# Designing an antibody against a molybdopterin oxidoreductase

A tyrosine on a β-strand, flanked by a leucine and a lysine, marks this site on a molybdopterin oxidoreductase from Spirochaetaceae. The binder is an antibody Fv, with heavy (HC) and light (LC) chains each numbered sequentially. All structures and binding outcomes here are computed, not measured.

Target, possibly a single domain: MTKNMTCIACPRGCLLTVTEENSNVTVKGNQCKKGISYGKQEILQPLRMLTTTVKTTHTVYPRVSVCLSKDIPLEDISKYLEVVNNITINENCIPGDILYKNILNKGVDLIATGEIKYDKK

Starting design: VH: EVQLQQSGAELVKPGASVKLSCTASGFTYTNYFSHWVKQRPEQGLEWIGRIRPRRGETKYDPKFQGKATITADTSSNSAYLQLSSLTSEDTAVYYCSRLSSFTPLEYWGQGTLVTVSA VL: DIQMTQSPSSLSASLGGKVTITCKASQDISNNLAWYQHKPGKGPRLLIHYAKLLQPGIPSRFSGSGSGRDYSFSISNLEPEDIATYYCLQFYDGPTFGGGTKLEIK

Predicted structure:
């Protein structure tokens, strides 16, 4: 299997040709060693960082920004989104708070990147 | 491995106060909630309240307002429950629980029996 | 204040059988529901969170389902170690436990 892709491991943006044959991976077109690692990972199991929002109970700010604690397989994005979309925040949070731990039993946490502040009662 | 170790059983007289402790080990996350839960004999679990030690923010079930005071000492990785004006209704096992997220109570201590006897 | 109505309050069942416990919330809690096992002398043990997500190390014979206000918890292939009291917990707002279900095995 052969794929052409743009390397995003560094600012050069090399156009890579990546070939996989019986689990052997060859990368061409890279200008640095990072392009080789990127190409191998991308053809074998592409990884993505998921950034999104979660629902809140706040009357003014119905959603807060979040990210995952690790890159995840591209094929799993919809599974992670299903979990995230079931989460509703009902408490003050600040950036870095763990809003949901160990998603899908994969050691991946949901991390707040925004802030929600409720009025004190 | 996270472990919550609670202080030992207490035998106290009506009208007195008691302070229970809960110390975590293997727990390095600083932005956590620490909870206390009551279980009376032949009765279920009742949530008492919680504290977020980093902010000193507390919340109590209305039934425990004025009865329970929750504090924390981050330097010793400990949380405390003080119960005042003890009556026989306060005889129970008290559990501490801690979590590193906004989800359900994840880690639990072994429980502390408080007996209030006339 | 969110009230949790857990049914039944007690159950008796045979080894290898199946039991189902229900919890009904006084309002929609958006799957912010957990199930706990509690044995005397120990702290509660988290089995299921977000209504249906099994905790690591918990046998697959434990399961949860439901949404909105109505939630169910089941144990299949009952074993002697399943003798315990089971609780639901809503954590949508100021957590509230259900009344508990005492399970006995004959």
């Amino acid at each position: 299997m052969t794929k052409n892709m743009t390397c995003i491991a560094c600012p050069r943006g090399c156009l890579l040709t990546v070939t996989e044959e019986n689990s052997n991976v060859t990368v061409k077109g890279n200008q640095c060693k990072k392009g080789i690692s990127y190409g191998k990972q991308e053809i074998l199991q592409p990884l993505r960082m998921l950034t999104t929002t979660v629902k809140t109970t706040h009357t003014v700010y119905p959603r807060v920004s979040v990210c995952l604690s690790k890159d995840i397989p591209l094929e799993d994005i919809s599974k992670y989104l299903e979990v995230v979309n079931n989460i509703t925040i009902n408490e003050n949070c600040i950036p870095g708070d763990i809003l949901y731990k160990n998603i899908l039993n994969k050691g991946v946490d949901l991390i707040a990147t925004g802030e929600i502040k409720y009025d004190k009662k | 491995e996270v472990q919550l170790q609670q202080s030992g059983a207490e035998l106290v007289k009506p009208g007195a106060s008691v302070k229970l402790s809960c110390t975590a080990s293997g727990f390095t996350y600083t932005n956590y909630f620490s909870h206390w839960v009551k279980q009376r004999p032949e009765q279920g679990l009742e949530w008492i309240g919680r504290i977020r030690p980093r902010r000193g923010e507390t919340k109590y079930d209305p039934k425990f307002q004025g009865k329970a005071t929750i504090t924390a000492d981050t330097s010793s990785n400990s949380a405390y429950l003080q119960l005042s004006s003890l009556t026989s209704e306060d005889t129970a096992v008290y559990y501490c629980s801690r979590l590193s997220s906004f989800t359900p109570l994840e880690y639990w201590g072994q429980g502390t029996l408080v007996t209030v006897s006339a | 204040d969110i009230q949790m109505t857990q049914s039944p309050s007690s159950l008796s069942a045979s080894l290898g059988g199946k039991v189902t416990i229900t919890c009904k919330a006084s309002q929609d809690i958006s799957n912010n529901l957990a199930w706990y096992q509690h044995k005397p002398g120990k702290g509660p043990r988290l089995l299921i969170h977000y209504a249906k997500l099994l905790q690591p190390g918990i046998p697959s014979r434990f399961s949860g389902s439901g949404s909105g206000r109505d939630y169910s918890f089941s144990i299949s292939n009952l074993e002697p170690e399943d003798i315990a009291t089971y609780y639901c917990l809503q954590f949508y707002d100021g957590p509230t436990f259900g009344g508990g279900t005492k399970l006995e095995i004959k």

Initially, HC F102 lies against target I89, E91 and L99, among others, while LC H49, Y50 and L53 gather around target Y100. HC R50, R52 and E106 form salt bridges with target E91, D97 and K101, respectively. Each step modifies the current lead and is compared with it.

## Step 1: HC 55 and 105

Two HC mutations, R to Q at position 55 and L to P at position 105, give a predicted gain and become the current lead. In CDR-H2, Q55 gives up the arginine's packing on target I94. In CDR-H3, neither residue at 105 contacts the target steadily. LC Y50 gains contact with target N86, while HC Y107 loses its hydrogen bond to target K101. These shifts do not clearly explain the gain.

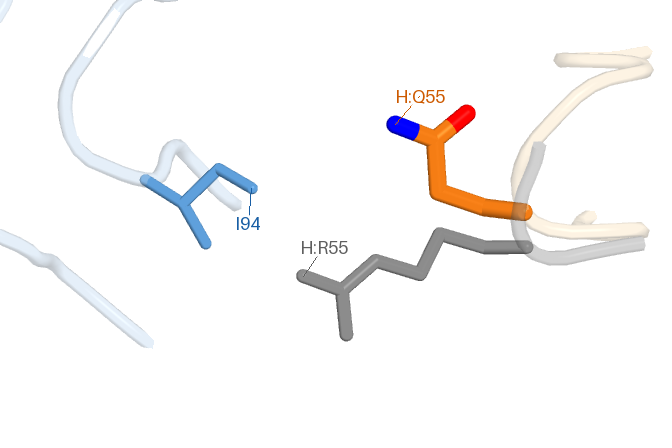
HC R to Q at position 55 near target I94, with the old side chain gray, the new one orange and target residues blue. Throughout, dashed lines are the polar contacts of just the one model drawn; the text counts only contacts that most of the models share.

## Step 2: HC 31 and 57, LC 31

Combining HC N to K at position 31, HC E to Q at position 57 and LC N to R at position 31 ranks far worse, and the set is dropped. Previously, HC N31 hydrogen-bonded to target D97, LC N31 did so to target N86, and HC E57 grazed target N92. The variant cannot be placed reliably on the target, so the cause remains uncertain.

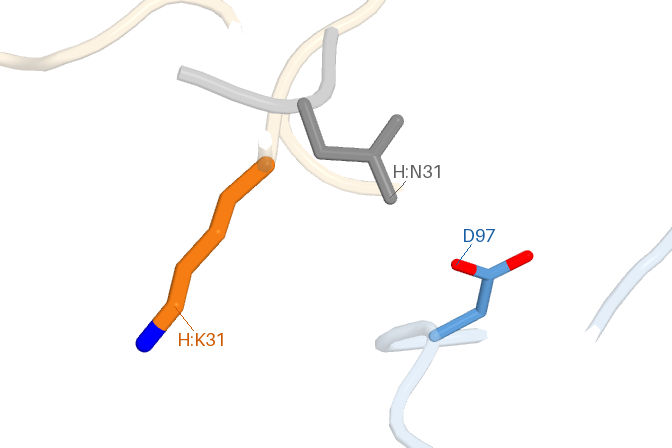
HC N to K at position 31, with target D97.

## Step 3: HC 100

HC S to V at position 100 is expected to help and is carried forward. The serine in CDR-H3 only brushed target I98 and K101, whereas valine packs against K101. Its branched, nonpolar side chain probably suits the hydrocarbon stem of that lysine.

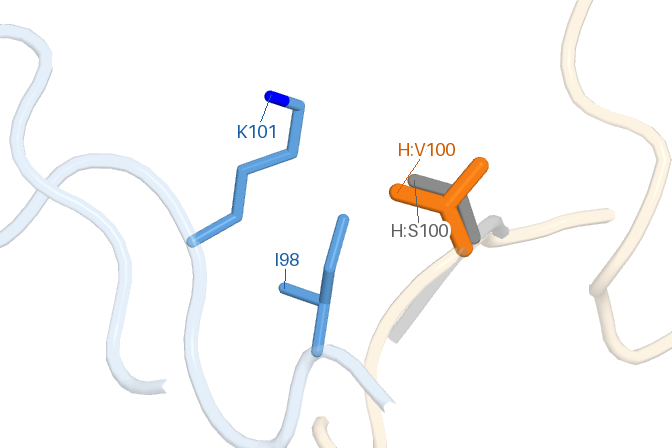
HC S to V at position 100, with target I98 and K101.

## Step 4: HC 55 and 106

With HC Q to R at position 55 and HC E to G at position 106, the ranking holds level and the current lead stays. Position 55 trades slight contact with target D97 for slight contact with N92 and I94. HC E106 has no steady partner in this lead, so glycine probably removes little.

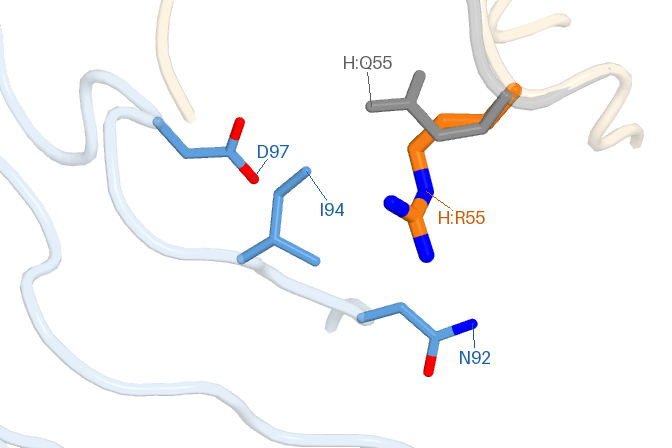
HC Q to R at position 55, with target N92, I94 and D97.

## Step 5: HC 102

HC F to P at position 102 leaves predicted binding about the same and is not adopted. Phenylalanine packed on target I89, E91, N92, C93, D97 and L99, with backbone hydrogen bonds to I98 and L99. Proline, which lacks a backbone NH, keeps only the packing on E91 and L99. The contacts do not explain why this costs so little.

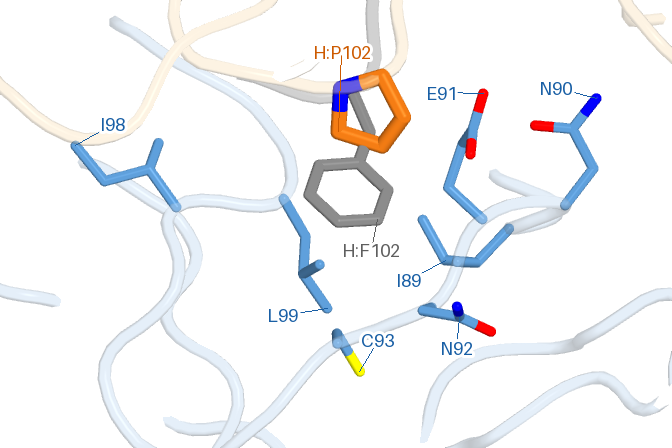
HC F to P at position 102, with target residues including I89, E91 and L99.

## Step 6: HC 50 and LC 32

A predicted gain follows HC R to K at position 50 and LC N to L at position 32, and both are kept. Lysine preserves the salt bridge to target E91. In CDR-L1, leucine packs on target T88 and N90, where asparagine merely skimmed T88. HC R54 also engages target I94 and D97, and HC Y29 meets target I98. Fuller packing may contribute, but neither mutation is tested alone.

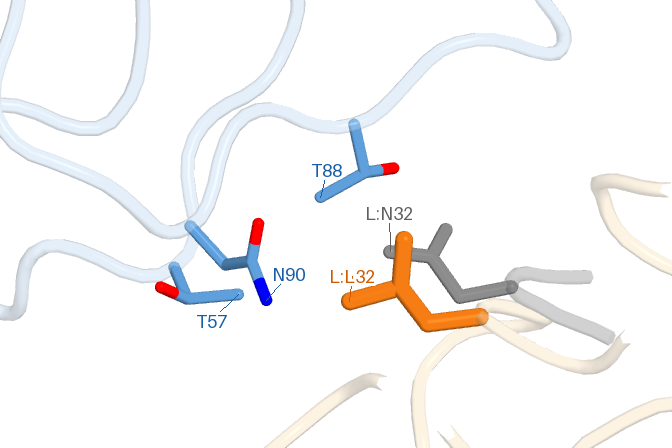
LC N to L at position 32, with target T57, T88 and N90.

## Step 7: HC 55 and LC 30

HC Q to R at position 55, paired with LC S to K at position 30, brings no appreciable predicted change, so the current lead stands. Unlike glutamine, the arginine reaches target N92, C93, I94 and D97, though only lightly, while HC Y29 and R54 lose packing. Either residue at LC 30 just grazes target T88.

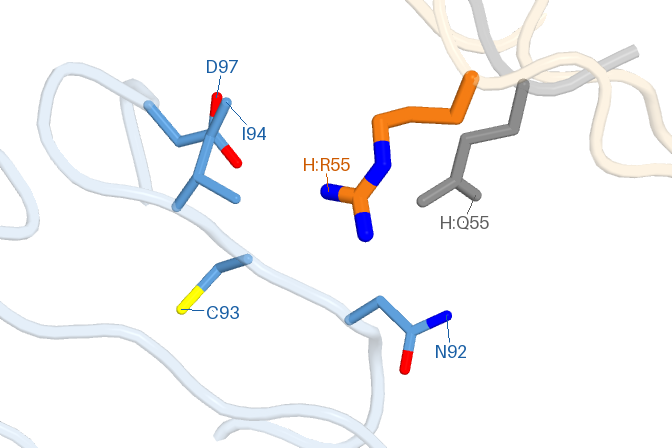
HC Q to R at position 55, with target N92, C93, I94 and D97.

## Step 8: HC 54 and LC 52

HC R to G at position 54 with LC K to S at position 52 is expected to hurt, and both are discarded. Glycine forfeits the arginine's packing on target I94 and its salt bridge to D97, a plausible cause. However, contact with target N86 also disappears, both at LC 52 and at neighbouring L53.

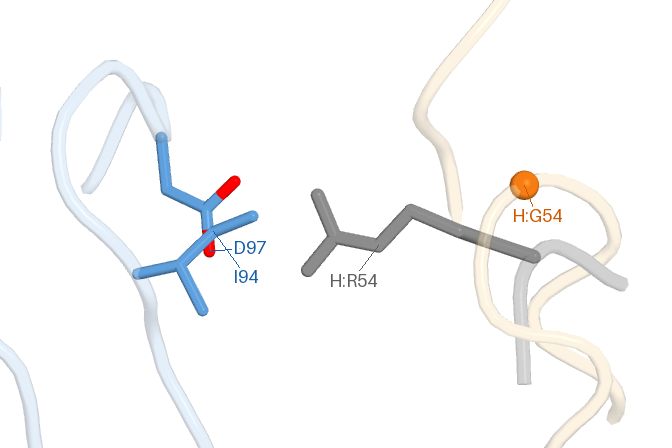
HC R to G at position 54, with target I94 and D97.

## Step 9: HC 50 and 55, LC 52

The combination of HC K to R at position 50, HC Q to R at position 55 and LC K to S at position 52 ranks worse and is set aside. HC R50 still pairs with target E91, and HC R55 now packs on target I94, but HC R54 loses both I94 and D97. LC S52 again leaves target N86. Step 8 shares both losses, so their effects cannot be separated.

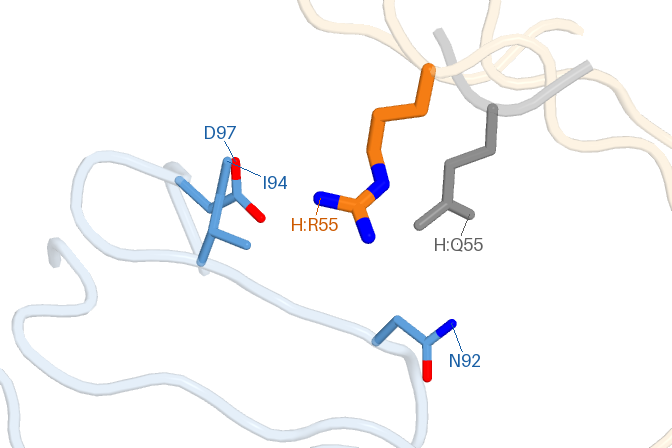
HC Q to R at position 55, with target N92, I94 and D97.

## Step 10: HC 58, 101 and 107

Three HC mutations, T to E at position 58, S to A at position 101 and Y to W at position 107, rank better and form the new current lead. Only position 101 touches the target steadily, shifting from I98 and Y100 to L99 and Y100, a nonpolar patch that may suit alanine. HC E106 regains its salt bridge to target K101, as HC Y29 loses a hydrogen bond there. HC E57 hydrogen-bonds to target N92 but approaches the like-charged E91. The credit belongs to the set.

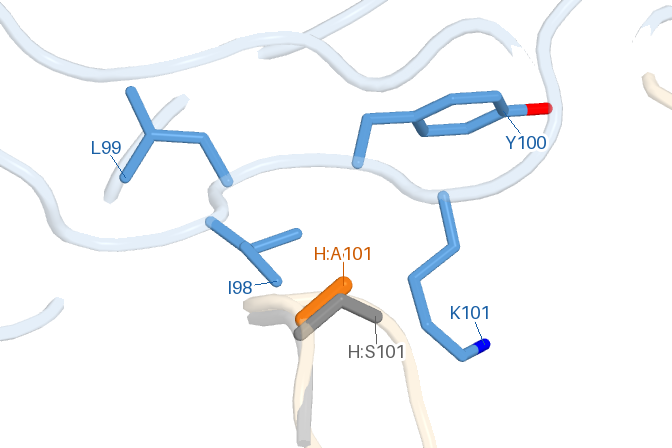
HC S to A at position 101, with target I98, L99, Y100 and K101.

## Step 11: LC 30

On its own, LC S to K at position 30 ranks about the same and is not retained. Both side chains make only glancing contact with target T88, and the added charge finds no partner.

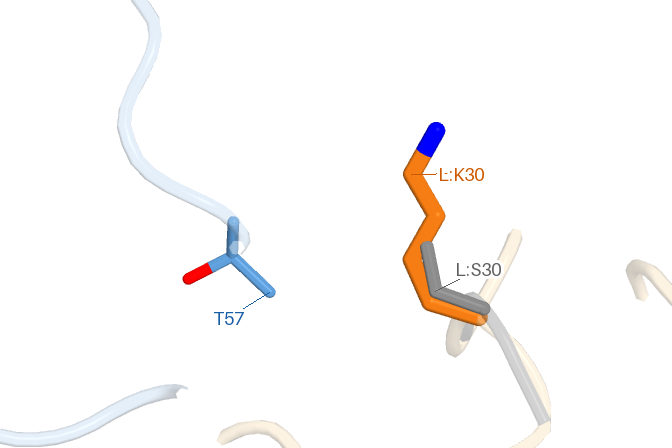
LC S to K at position 30, with target T57.

## Step 12: HC 101 and LC 52

HC A to V at position 101 and LC K to D at position 52 produce a large predicted loss, leaving the current lead in place. Alanine's packing on target L99 and Y100 gives way to faint contact with I98 and L99. HC F102 loses its backbone hydrogen bond to target L99, and LC L32 leaves target N90. Valine may be too bulky here, although the charge reversal at LC 52, still grazing target N86, could contribute.

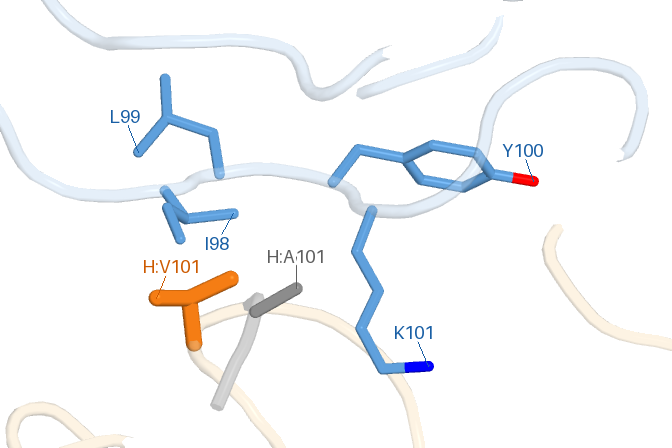
HC A to V at position 101, with target I98, L99, Y100 and K101.

## Step 13: LC 50

LC Y to M at position 50 ranks worse and is rejected. Methionine preserves this CDR-L2 position's packing on target I87 and T88, but loses Y100 and the hydrogen bond to the T88 backbone. Hydrophobic bulk alone appears insufficient.

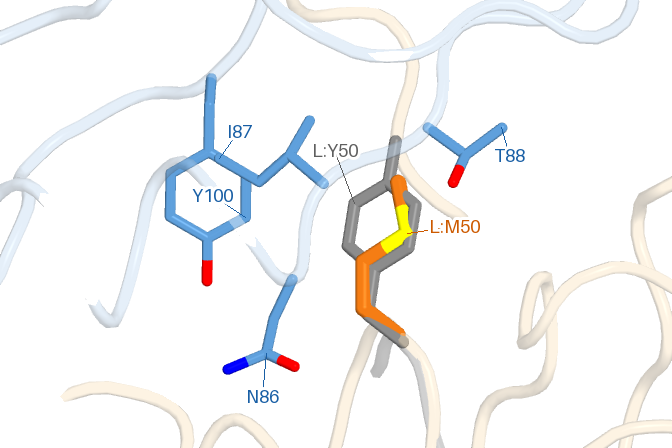
LC Y to M at position 50, with target N86, I87, T88 and Y100.

## Step 14: HC 50

HC K to H at position 50 is expected to hurt, so lysine stays. The salt bridge to target E91 dwindles to a slight touch, probably because histidine is shorter and mostly uncharged at neutral pH. HC R54 also loses its packing on target I94.

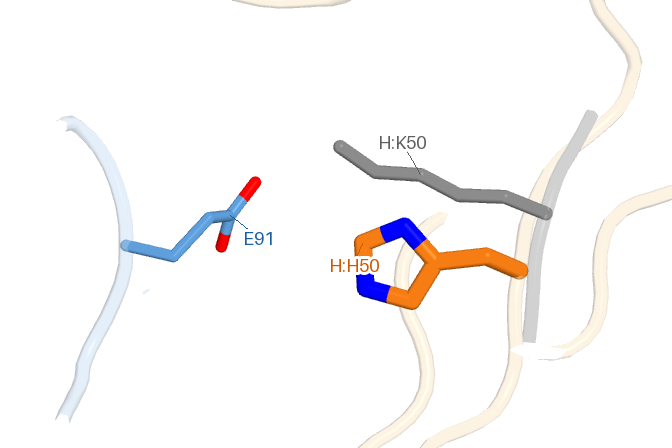
HC K to H at position 50, with target E91.

## Step 15: LC 50

For LC Y to S at position 50, the result is a predicted loss, and tyrosine remains. Serine only skims target N86 and I87, giving up the ring's packing and the hydrogen bond to T88. HC A101 also leaves target Y100. A hydroxyl apparently needs the ring's reach to be useful here.

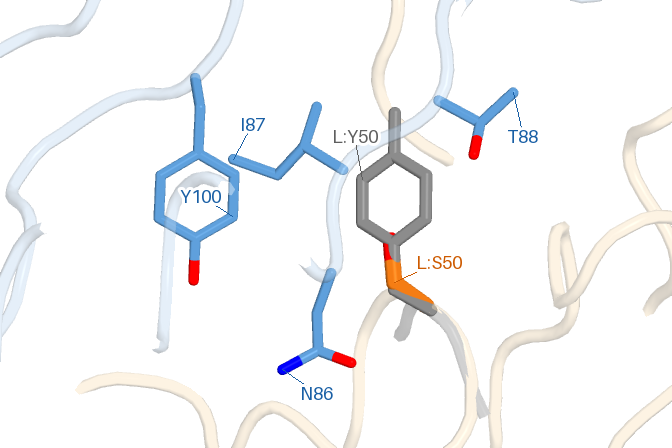
LC Y to S at position 50, with target N86, I87, T88 and Y100.

## What the target wants

The best design comes from step 10 and ranks far better than the start, with a confidently modelled interface. It carries the mutations from steps 1, 3, 6 and 10.

Final design: VH: EVQLQQSGAELVKPGASVKLSCTASGFTYTNYFSHWVKQRPEQGLEWIGKIRPRQGEEKYDPKFQGKATITADTSSNSAYLQLSSLTSEDTAVYYCSRLVAFTPPEWWGQGTLVTVSA VL: DIQMTQSPSSLSASLGGKVTITCKASQDISNLLAWYQHKPGKGPRLLIHYAKLLQPGIPSRFSGSGSGRDYSFSISNLEPEDIATYYCLQFYDGPTFGGGTKLEIK

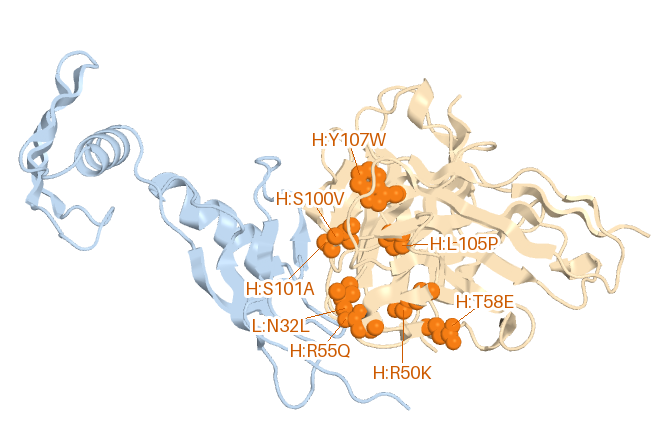
The final complex, with the target pale blue, the binder pale orange and side chains that differ from the start as orange spheres.

The predictions favor tyrosine at LC 50, packing on target Y100 and hydrogen-bonding to the T88 backbone, and a long, positive side chain at HC 50 facing target E91. They also favor valine over serine at HC 100, against target K101. Single mutations support these three preferences.

Less directly, they favor alanine at HC 101, leucine at LC 32 against target T88 and N90, and arginine at HC 54 beside target D97. HC F102 makes broad contact, yet proline ranks similarly.

The predictions argue against methionine or serine at LC 50 and histidine at HC 50. More tentatively, they discourage enlarging HC 101 or replacing LC K52 or either N31. Extra positive charge at HC 55 or LC 30 offers no predicted benefit.